The target is a UspA domain-containing protein from Chloroflexota.

Target sequence: MDISTALVAVRGDANDDEAVRLAGELLNSSKSTLYILYVIEMERGLPLDAEVGASTAKGEQVLKHMEDVAKRFKCKTEAHLLQARQAGGAVIQEAVEKKVEAIVISMPYIGQYAAYSIGETVPYVLKNAPCRVILCRGERPAPVTNERNR

Starting minibinder sequence: MLIIDVEPDGEYNNVRVIGKKKFSDEAIKSLIDLVKEFLKVDPRMIRVYFYTSGDKNADKGFLIDKDGNVKEIKP

Predicted structure:
């Protein structure tokens, strides 16, 4: 796959490191840009621009870690923290605005919790994305069970 | 690492499922059940292909129609 622009949506999940690494590997060039997005979902009782210090500190900490994960790759990295009513909508809006060629999202472990537990963001992005959507999951919960230990 | 790459292609979604090692038949069945759930949010038919990382050619391919019926197809 030969792409120059991708967006990774992160939430502080253990599998987010793998999503950032996968995106970095797909972006093979110093002319490529990786956007890393953390979205704070705002309760309807708050103004969309309300200050949510604890949530902001968490998001900034996650983004700083993800920038560190991305440092080993050639691509340029731009980390953004946004506030929105729905994370999926913010992801789509950023993907369109930045004209990304792929959206990369880590999945929760599917085997034990079943597909019903994939949340709302992944389905929304699959429905609405103007580009390819890449879902990834780390080594631990692999459907290729016996072969992964060779 | 498991990768599910979903690319729209007209009336189809082309789905590439990529693993570090060749998928067992049991894993393929389980992953097809997962991919069929995409029909709940996007009614396009699905071409799903299973790859081992680093291989150019798919190990197996399947067509999932709008009703969720699954038919094996050539990779």
């Amino acid at each position: 796959m030969d792409i120059s622009t991708a967006l990774v949506a992160v939430r502080g999940d253990a599998n987010d490191d793998e999503a950032v690494r996968l995106a970095g590997e797909l972006l093979n060039s110093s002319k490529s840009t990786l956007y890393i997005l953390y979205v704070i979902e705002m309760e309807r009782g708050l103004p969309l621009d309300a200050e949510v210090g604890a949530s902001t500190a968490k998001g900034e900490q996650v983004l700083k870690h993800m920038e560190d994960v991305a440092k080993r790759f050639k691509c340029k990295t731009e980390a953004h923290l946004l506030q929105a009513r729905q994370a999926g909508g913010a992801v789509i809006q950023e993907a369109v605005e930045k004209k990304v060629e792929a959206i990369v999202i880590s999945m929760p472990y599917i085997g034990q919790y079943a597909a019903y537990s994939i949340g709302e963001t992944v389905p929304y992005v699959l429905k609405n994305a103007p580009c390819r959507v890449i879902l990834c999951r780390g080594e631990r919960p692999a459907p290729v069970t016996n072969e992964r230990n060779r | 690492m498991l990768i599910i790459d979903v690319e729209p292609d007209g009336e189809y979604n082309n789905v590439r499922v990529i693993g570090k090692k060749k998928f067992s038949d049991e894993a393929i069945k389980s992953l097809i059940d997962l991919v069929k759930e995409f029909l709940k949010v996007d009614p396009r038919m699905i071409r799903v292909y299973f790859y081992t990382s680093g291989d150019k050619n798919a190990d197996k391919g399947f067509l999932i129609d709008k009703d969720g019926n699954v038919k094996e197809i050539k990779p």

Every structure here is predicted, and every binding outcome is inferred from those predictions rather than measured.

The first trial, F23Q, is expected to reduce affinity relative to the starting design, which remains the parent. Binder position 23 lies in a loop, where neither the aromatic phenylalanine nor the polar glutamine holds a steady contact with the target. Elsewhere, binder Met1 gains packing on target Cys136 and binder Val41 on target Lys127, so the contacts do not explain the decline.

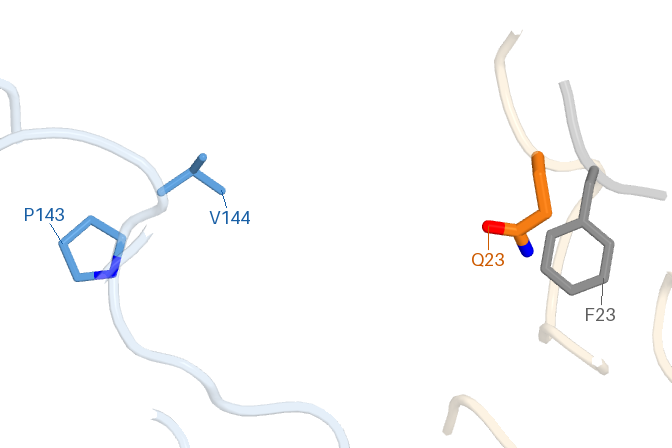
F23Q with target Pro143 and Val144, showing the old side chain in gray, the new one in orange and target residues in blue. Throughout, dashed lines are the polar contacts of just the one model drawn; the description keeps to bonds found in a majority of the models.

With A27V, in the binder's first helix, affinity is expected to stay about the same. Neither alanine nor the bulkier valine engages the target consistently. Binder Leu2 picks up target Met107, and binder Phe38 picks up target Ile118 and Leu135, but these additions bring no clear benefit and the edit is dropped.

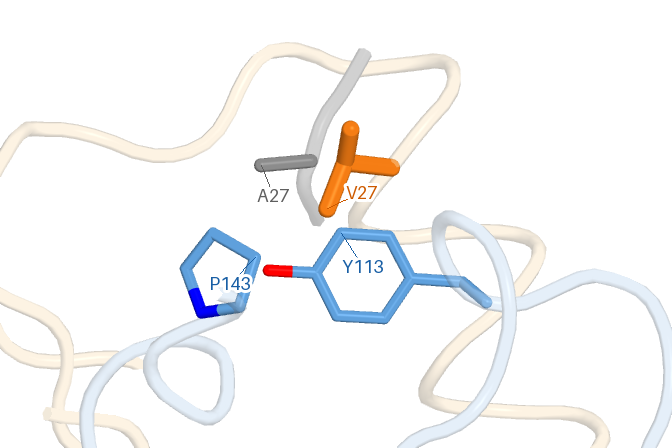
A27V with target Tyr113 and Pro143.

L2V is expected to reduce affinity. Leu2, in the binder's first strand, makes a backbone hydrogen bond with target Arg137 and also packs against it. Valine keeps the bond but loses the packing, perhaps because a shorter side chain that branches close to the backbone fits less well. New contacts from binder Met1 and Phe38 do not compensate, and the parent stands.

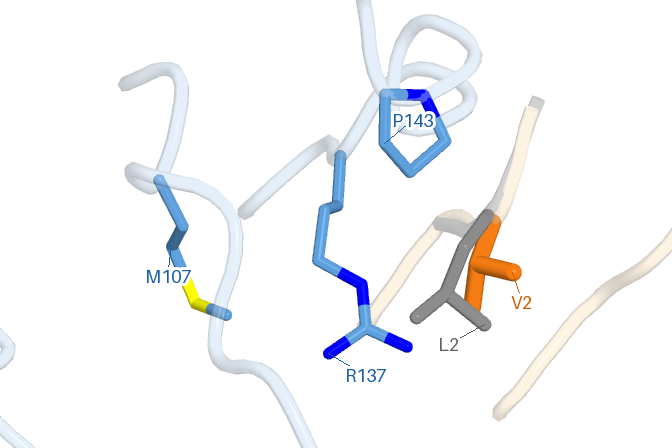
L2V with target Met107, Arg137 and Pro143.

A larger residue at the same position, L2Y, is also expected to reduce affinity. Tyrosine retains both interactions with target Arg137, adds another hydrogen bond to it and reaches target Met107, while binder Met1 gains target Gly138. However, binder Ile4 loses its own packing on Met107, which suggests that the ring gains contacts at a neighbour's expense. Leucine stays.

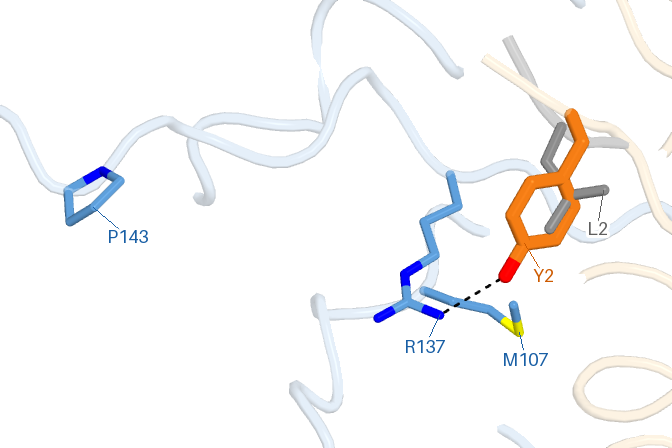
L2Y alongside target Met107, Arg137 and Pro143.

One step along the strand, I3L is expected to reduce affinity and is not kept. Binder Ile3 rests against target Leu22, whereas leucine touches Ile134 and Cys136 as well, and binder Val41 gains target Lys127. The added contacts do not account for the result. One possibility is that isoleucine, being beta-branched, better supports the strand conformation.

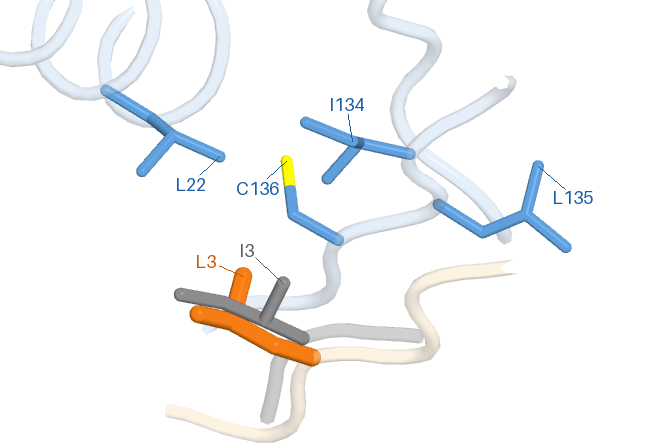
I3L with target Leu22, Ile134, Leu135 and Cys136.

The loop edit D42R is expected to enhance affinity, and this variant becomes the parent. Binder Asp42 only grazes target Leu126, and arginine has no steady partner on the target. Elsewhere, binder Leu2 gains target Met107, and binder Phe38 gains target Ile118 and Leu135. Those same contacts appear with A27V to no benefit, so they are a weak explanation. The reversal from negative to positive charge may matter in a way the contacts do not reveal.

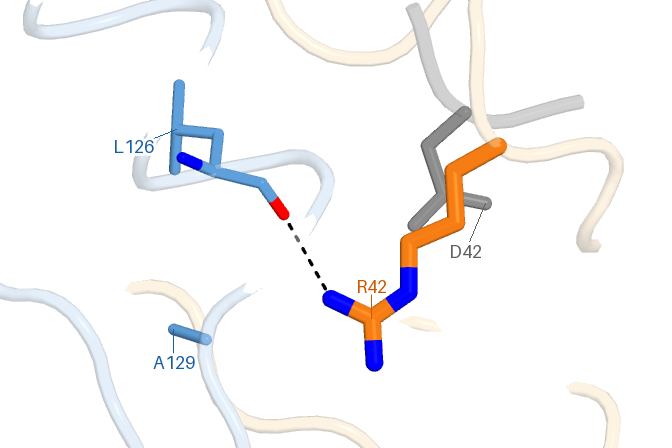
D42R with target Leu126 and Ala129.

Tried again on the new parent, A27V is expected to leave affinity essentially unchanged. This helix position still makes no lasting contact with the target as either residue, so valine's extra methyl groups seem to have little to offer. Alanine is retained.

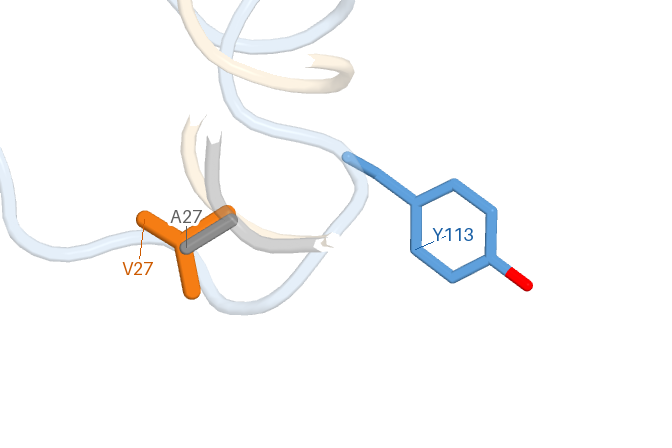
A27V with target Tyr113.

I4K is expected to reduce affinity sharply and is discarded. In the parent, Ile4 packs against target Met107 and pairs through its backbone with target Leu135. The lysine variant cannot be placed on the target with confidence, so its contacts are unknown. A plausible reading is that a charged side chain is too costly to bury in this hydrophobic stretch of the strand pairing.

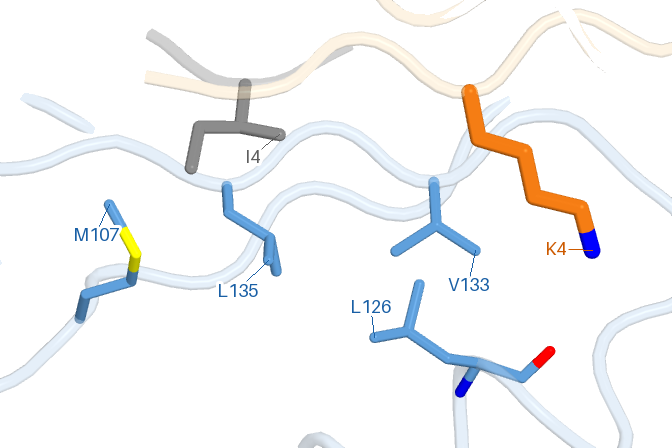
I4K, with the variant laid onto the earlier design's pose, beside target Met107, Leu126, Val133 and Leu135.

Next on the strand, D5T is likewise expected to reduce affinity greatly. Binder Asp5 forms a salt bridge with target Arg132 and packs against both Arg132 and Ile134. Threonine merely brushes target Val133 and Ile134. Although threonine generally suits strands, it cannot supply the negative charge, and the lost ion pair probably matters more. Asp5 remains.

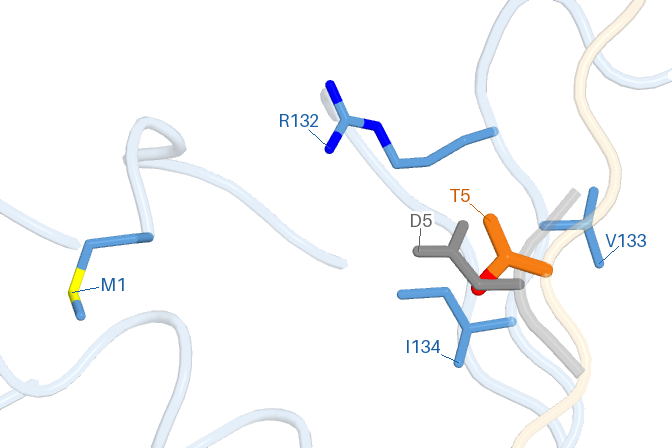
D5T with the target's Met1, Arg132, Val133 and Ile134.

Little change in affinity is expected from L34I, in the first helix. Binder Leu34 has no steady target contact in this parent, and isoleucine only skims target Ile110 and Tyr113. Exchanging hydrophobic isomers at such a marginal contact appears to make little difference, and the parent is kept.

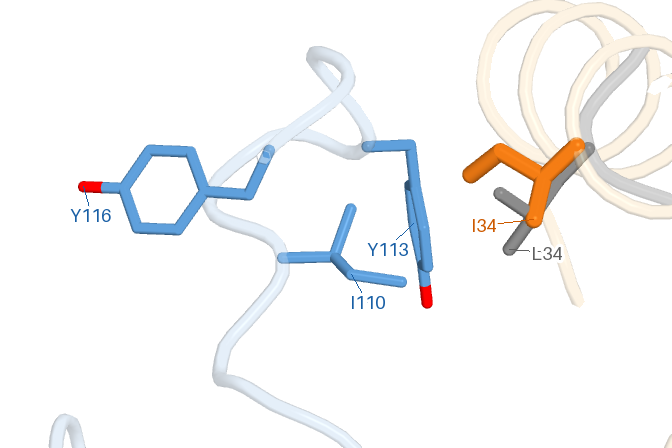
L34I with target Ile110, Tyr113 and Tyr116.

At the binder's N-terminus, M1I is expected to reduce affinity. Methionine lies against target Glu18 and Cys136, while isoleucine holds only Cys136. The long, flexible methionine may span the target's helix and strand in a way that the shorter, branched residue cannot. The edit is set aside.

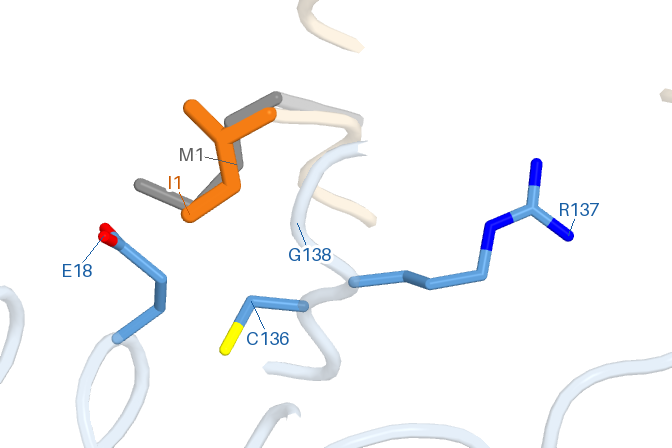
Binder edit M1I with target Glu18, Cys136, Arg137 and Gly138.

L2F is expected to reduce affinity by a large margin, so Leu2 stays. Phenylalanine preserves the packing on target Met107 and the backbone bond with target Arg137, and adds packing on Arg137, but the salt bridge between binder Lys20 and target Glu139 disappears. As with tyrosine, an aromatic ring here coincides with a loss elsewhere. Taken with valine, these results suggest that shape matters more at this position than added contact.

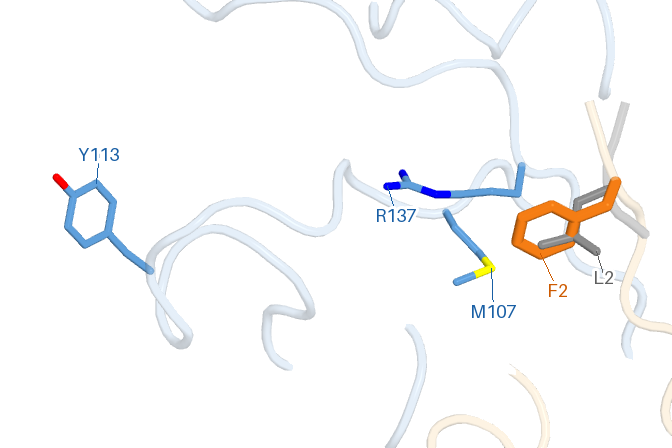
L2F with target Met107, Tyr113 and Arg137.

Affinity is expected to hold roughly level with S30P, which is not carried forward. Neither serine nor proline at this position in the first helix has a stable target contact. Proline often disturbs a helix because it lacks a backbone amide hydrogen, but no clear penalty emerges here.

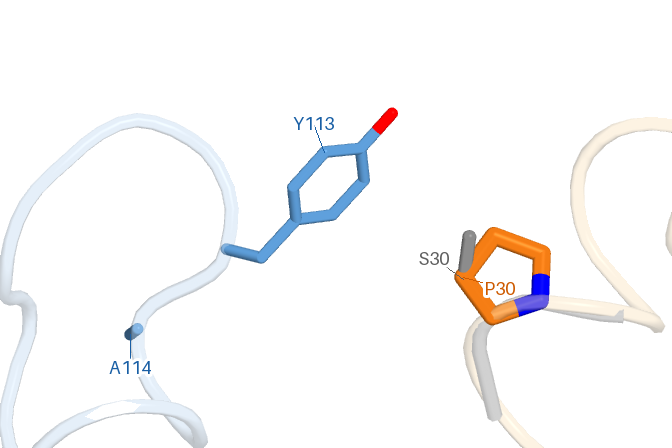
S30P with target Tyr113 and Ala114.

Back on the first strand, E7L is expected to enhance affinity and joins D42R in the parent. Binder Glu7 forms a salt bridge with target Arg132, and leucine packs against that residue instead. Binder Arg42 also gains packing on target Lys127. Arginine has a hydrocarbon stem as well as a charged tip, and with binder Asp5 available to pair with the charge, a nonpolar neighbour may be worth more than a second acid.

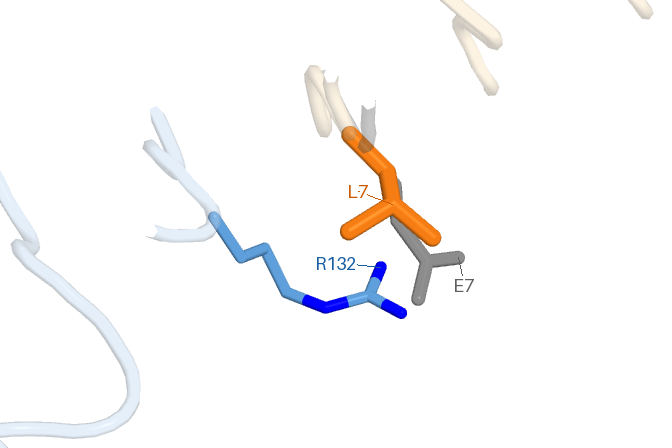
E7L with target Arg132.

The helix edit F38L is expected to enhance affinity further and is carried forward too. Binder Phe38 contacts target Met107, Ile118, Leu126 and Leu135, of which leucine keeps Leu126 and Leu135. Binder Val41 now settles against target Pro123 and Leu126, while binder Leu39 loses target Leu126 and binder Arg42 loses target Lys127. The smaller, still hydrophobic side chain may let the helix and following loop sit more comfortably on this patch.

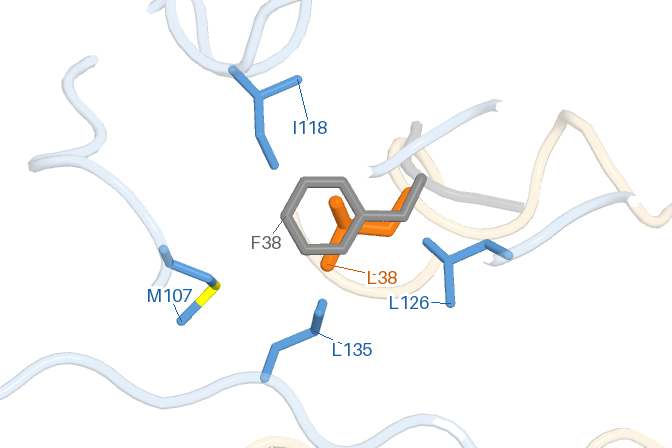
F38L with target Met107, Ile118, Leu126 and Leu135.

V6I is expected to make no appreciable difference to affinity. Both strand residues form the backbone hydrogen bond with target Val133. Isoleucine loses valine's packing on target Leu126, while binder Arg42 gains a hydrogen bond to the backbone of that same residue. The changes may offset each other, and the parent keeps valine.

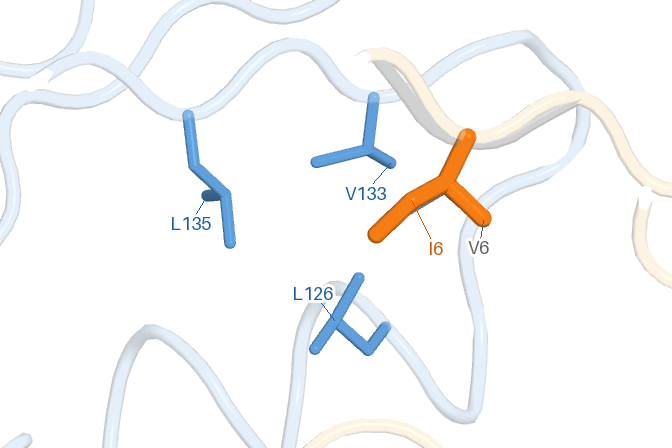
V6I with target Leu126, Val133 and Leu135.

L38R is expected to reduce affinity severely and is rejected. Where leucine packs on target Leu126 and Leu135, arginine makes only glancing contact with target Ala115, Ile118 and Pro123. Binder Leu34 loses target Ile110, and binder Val41 loses target Pro123 and Leu126, although binder Ile4 and Leu39 gain packing on the vacated leucines. The hydrophobic patch probably cannot accommodate the charge, and the surrounding contacts rearrange.

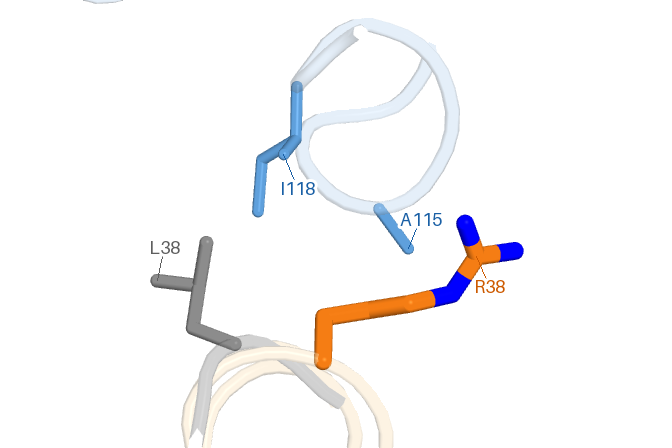
L38R, with the old binder laid onto the new pose, beside target Ala115 and Ile118.

The best design overall carries D42R, E7L and F38L, a combination that is expected to enhance affinity greatly over the start, and its interface is predicted with confidence.

Final sequence: MLIIDVLPDGEYNNVRVIGKKKFSDEAIKSLIDLVKELLKVRPRMIRVYFYTSGDKNADKGFLIDKDGNVKEIKP

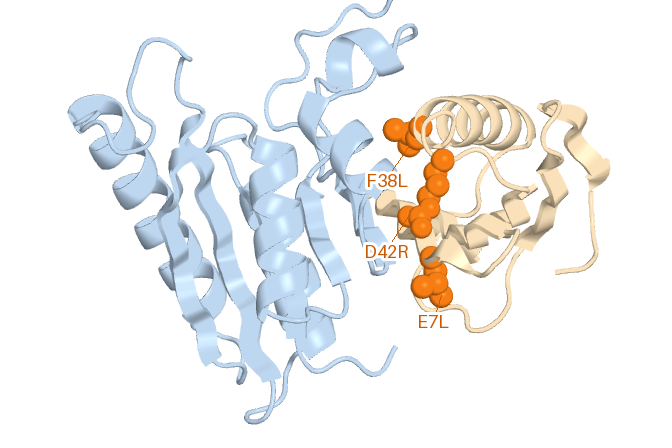
The whole final complex, with the target in pale blue, the binder in pale orange and side chains that differ from the start as orange spheres.

Against this target, the predictions favor a binder strand that pairs with the target's strand, with backbone hydrogen bonds from binder positions 2, 4 and 6 to target Arg137, Leu135 and Val133, respectively. Its side chains should be mostly aliphatic: leucine at 2, isoleucine at 3 against target Leu22, isoleucine at 4 against target Met107, and valine or isoleucine at 6, preceded by a flexible methionine at 1. Around target Arg132, the favored pairing is aspartate at 5 for the salt bridge and leucine at 7 for packing. Binder Lys20 supplies another salt bridge, to target Glu139, though no trial edits it.

Beside the strand, the predictions favor hydrophobic cover from the binder's helix and loop, with Leu38 on target Leu126 and Leu135, Leu34 on target Ile110, and Val41 on target Pro123, Leu126 and Lys127. They also prefer arginine to aspartate at binder position 42 and phenylalanine to glutamine at 23, for reasons the contacts leave open. They weigh against positive charge at 4 or 38, threonine in place of the acid at 5, and aromatic rings or valine at 2. Extra contacts alone are a poor guide, since the favored side chains seem to be those that fit without unsettling the rest of the interface.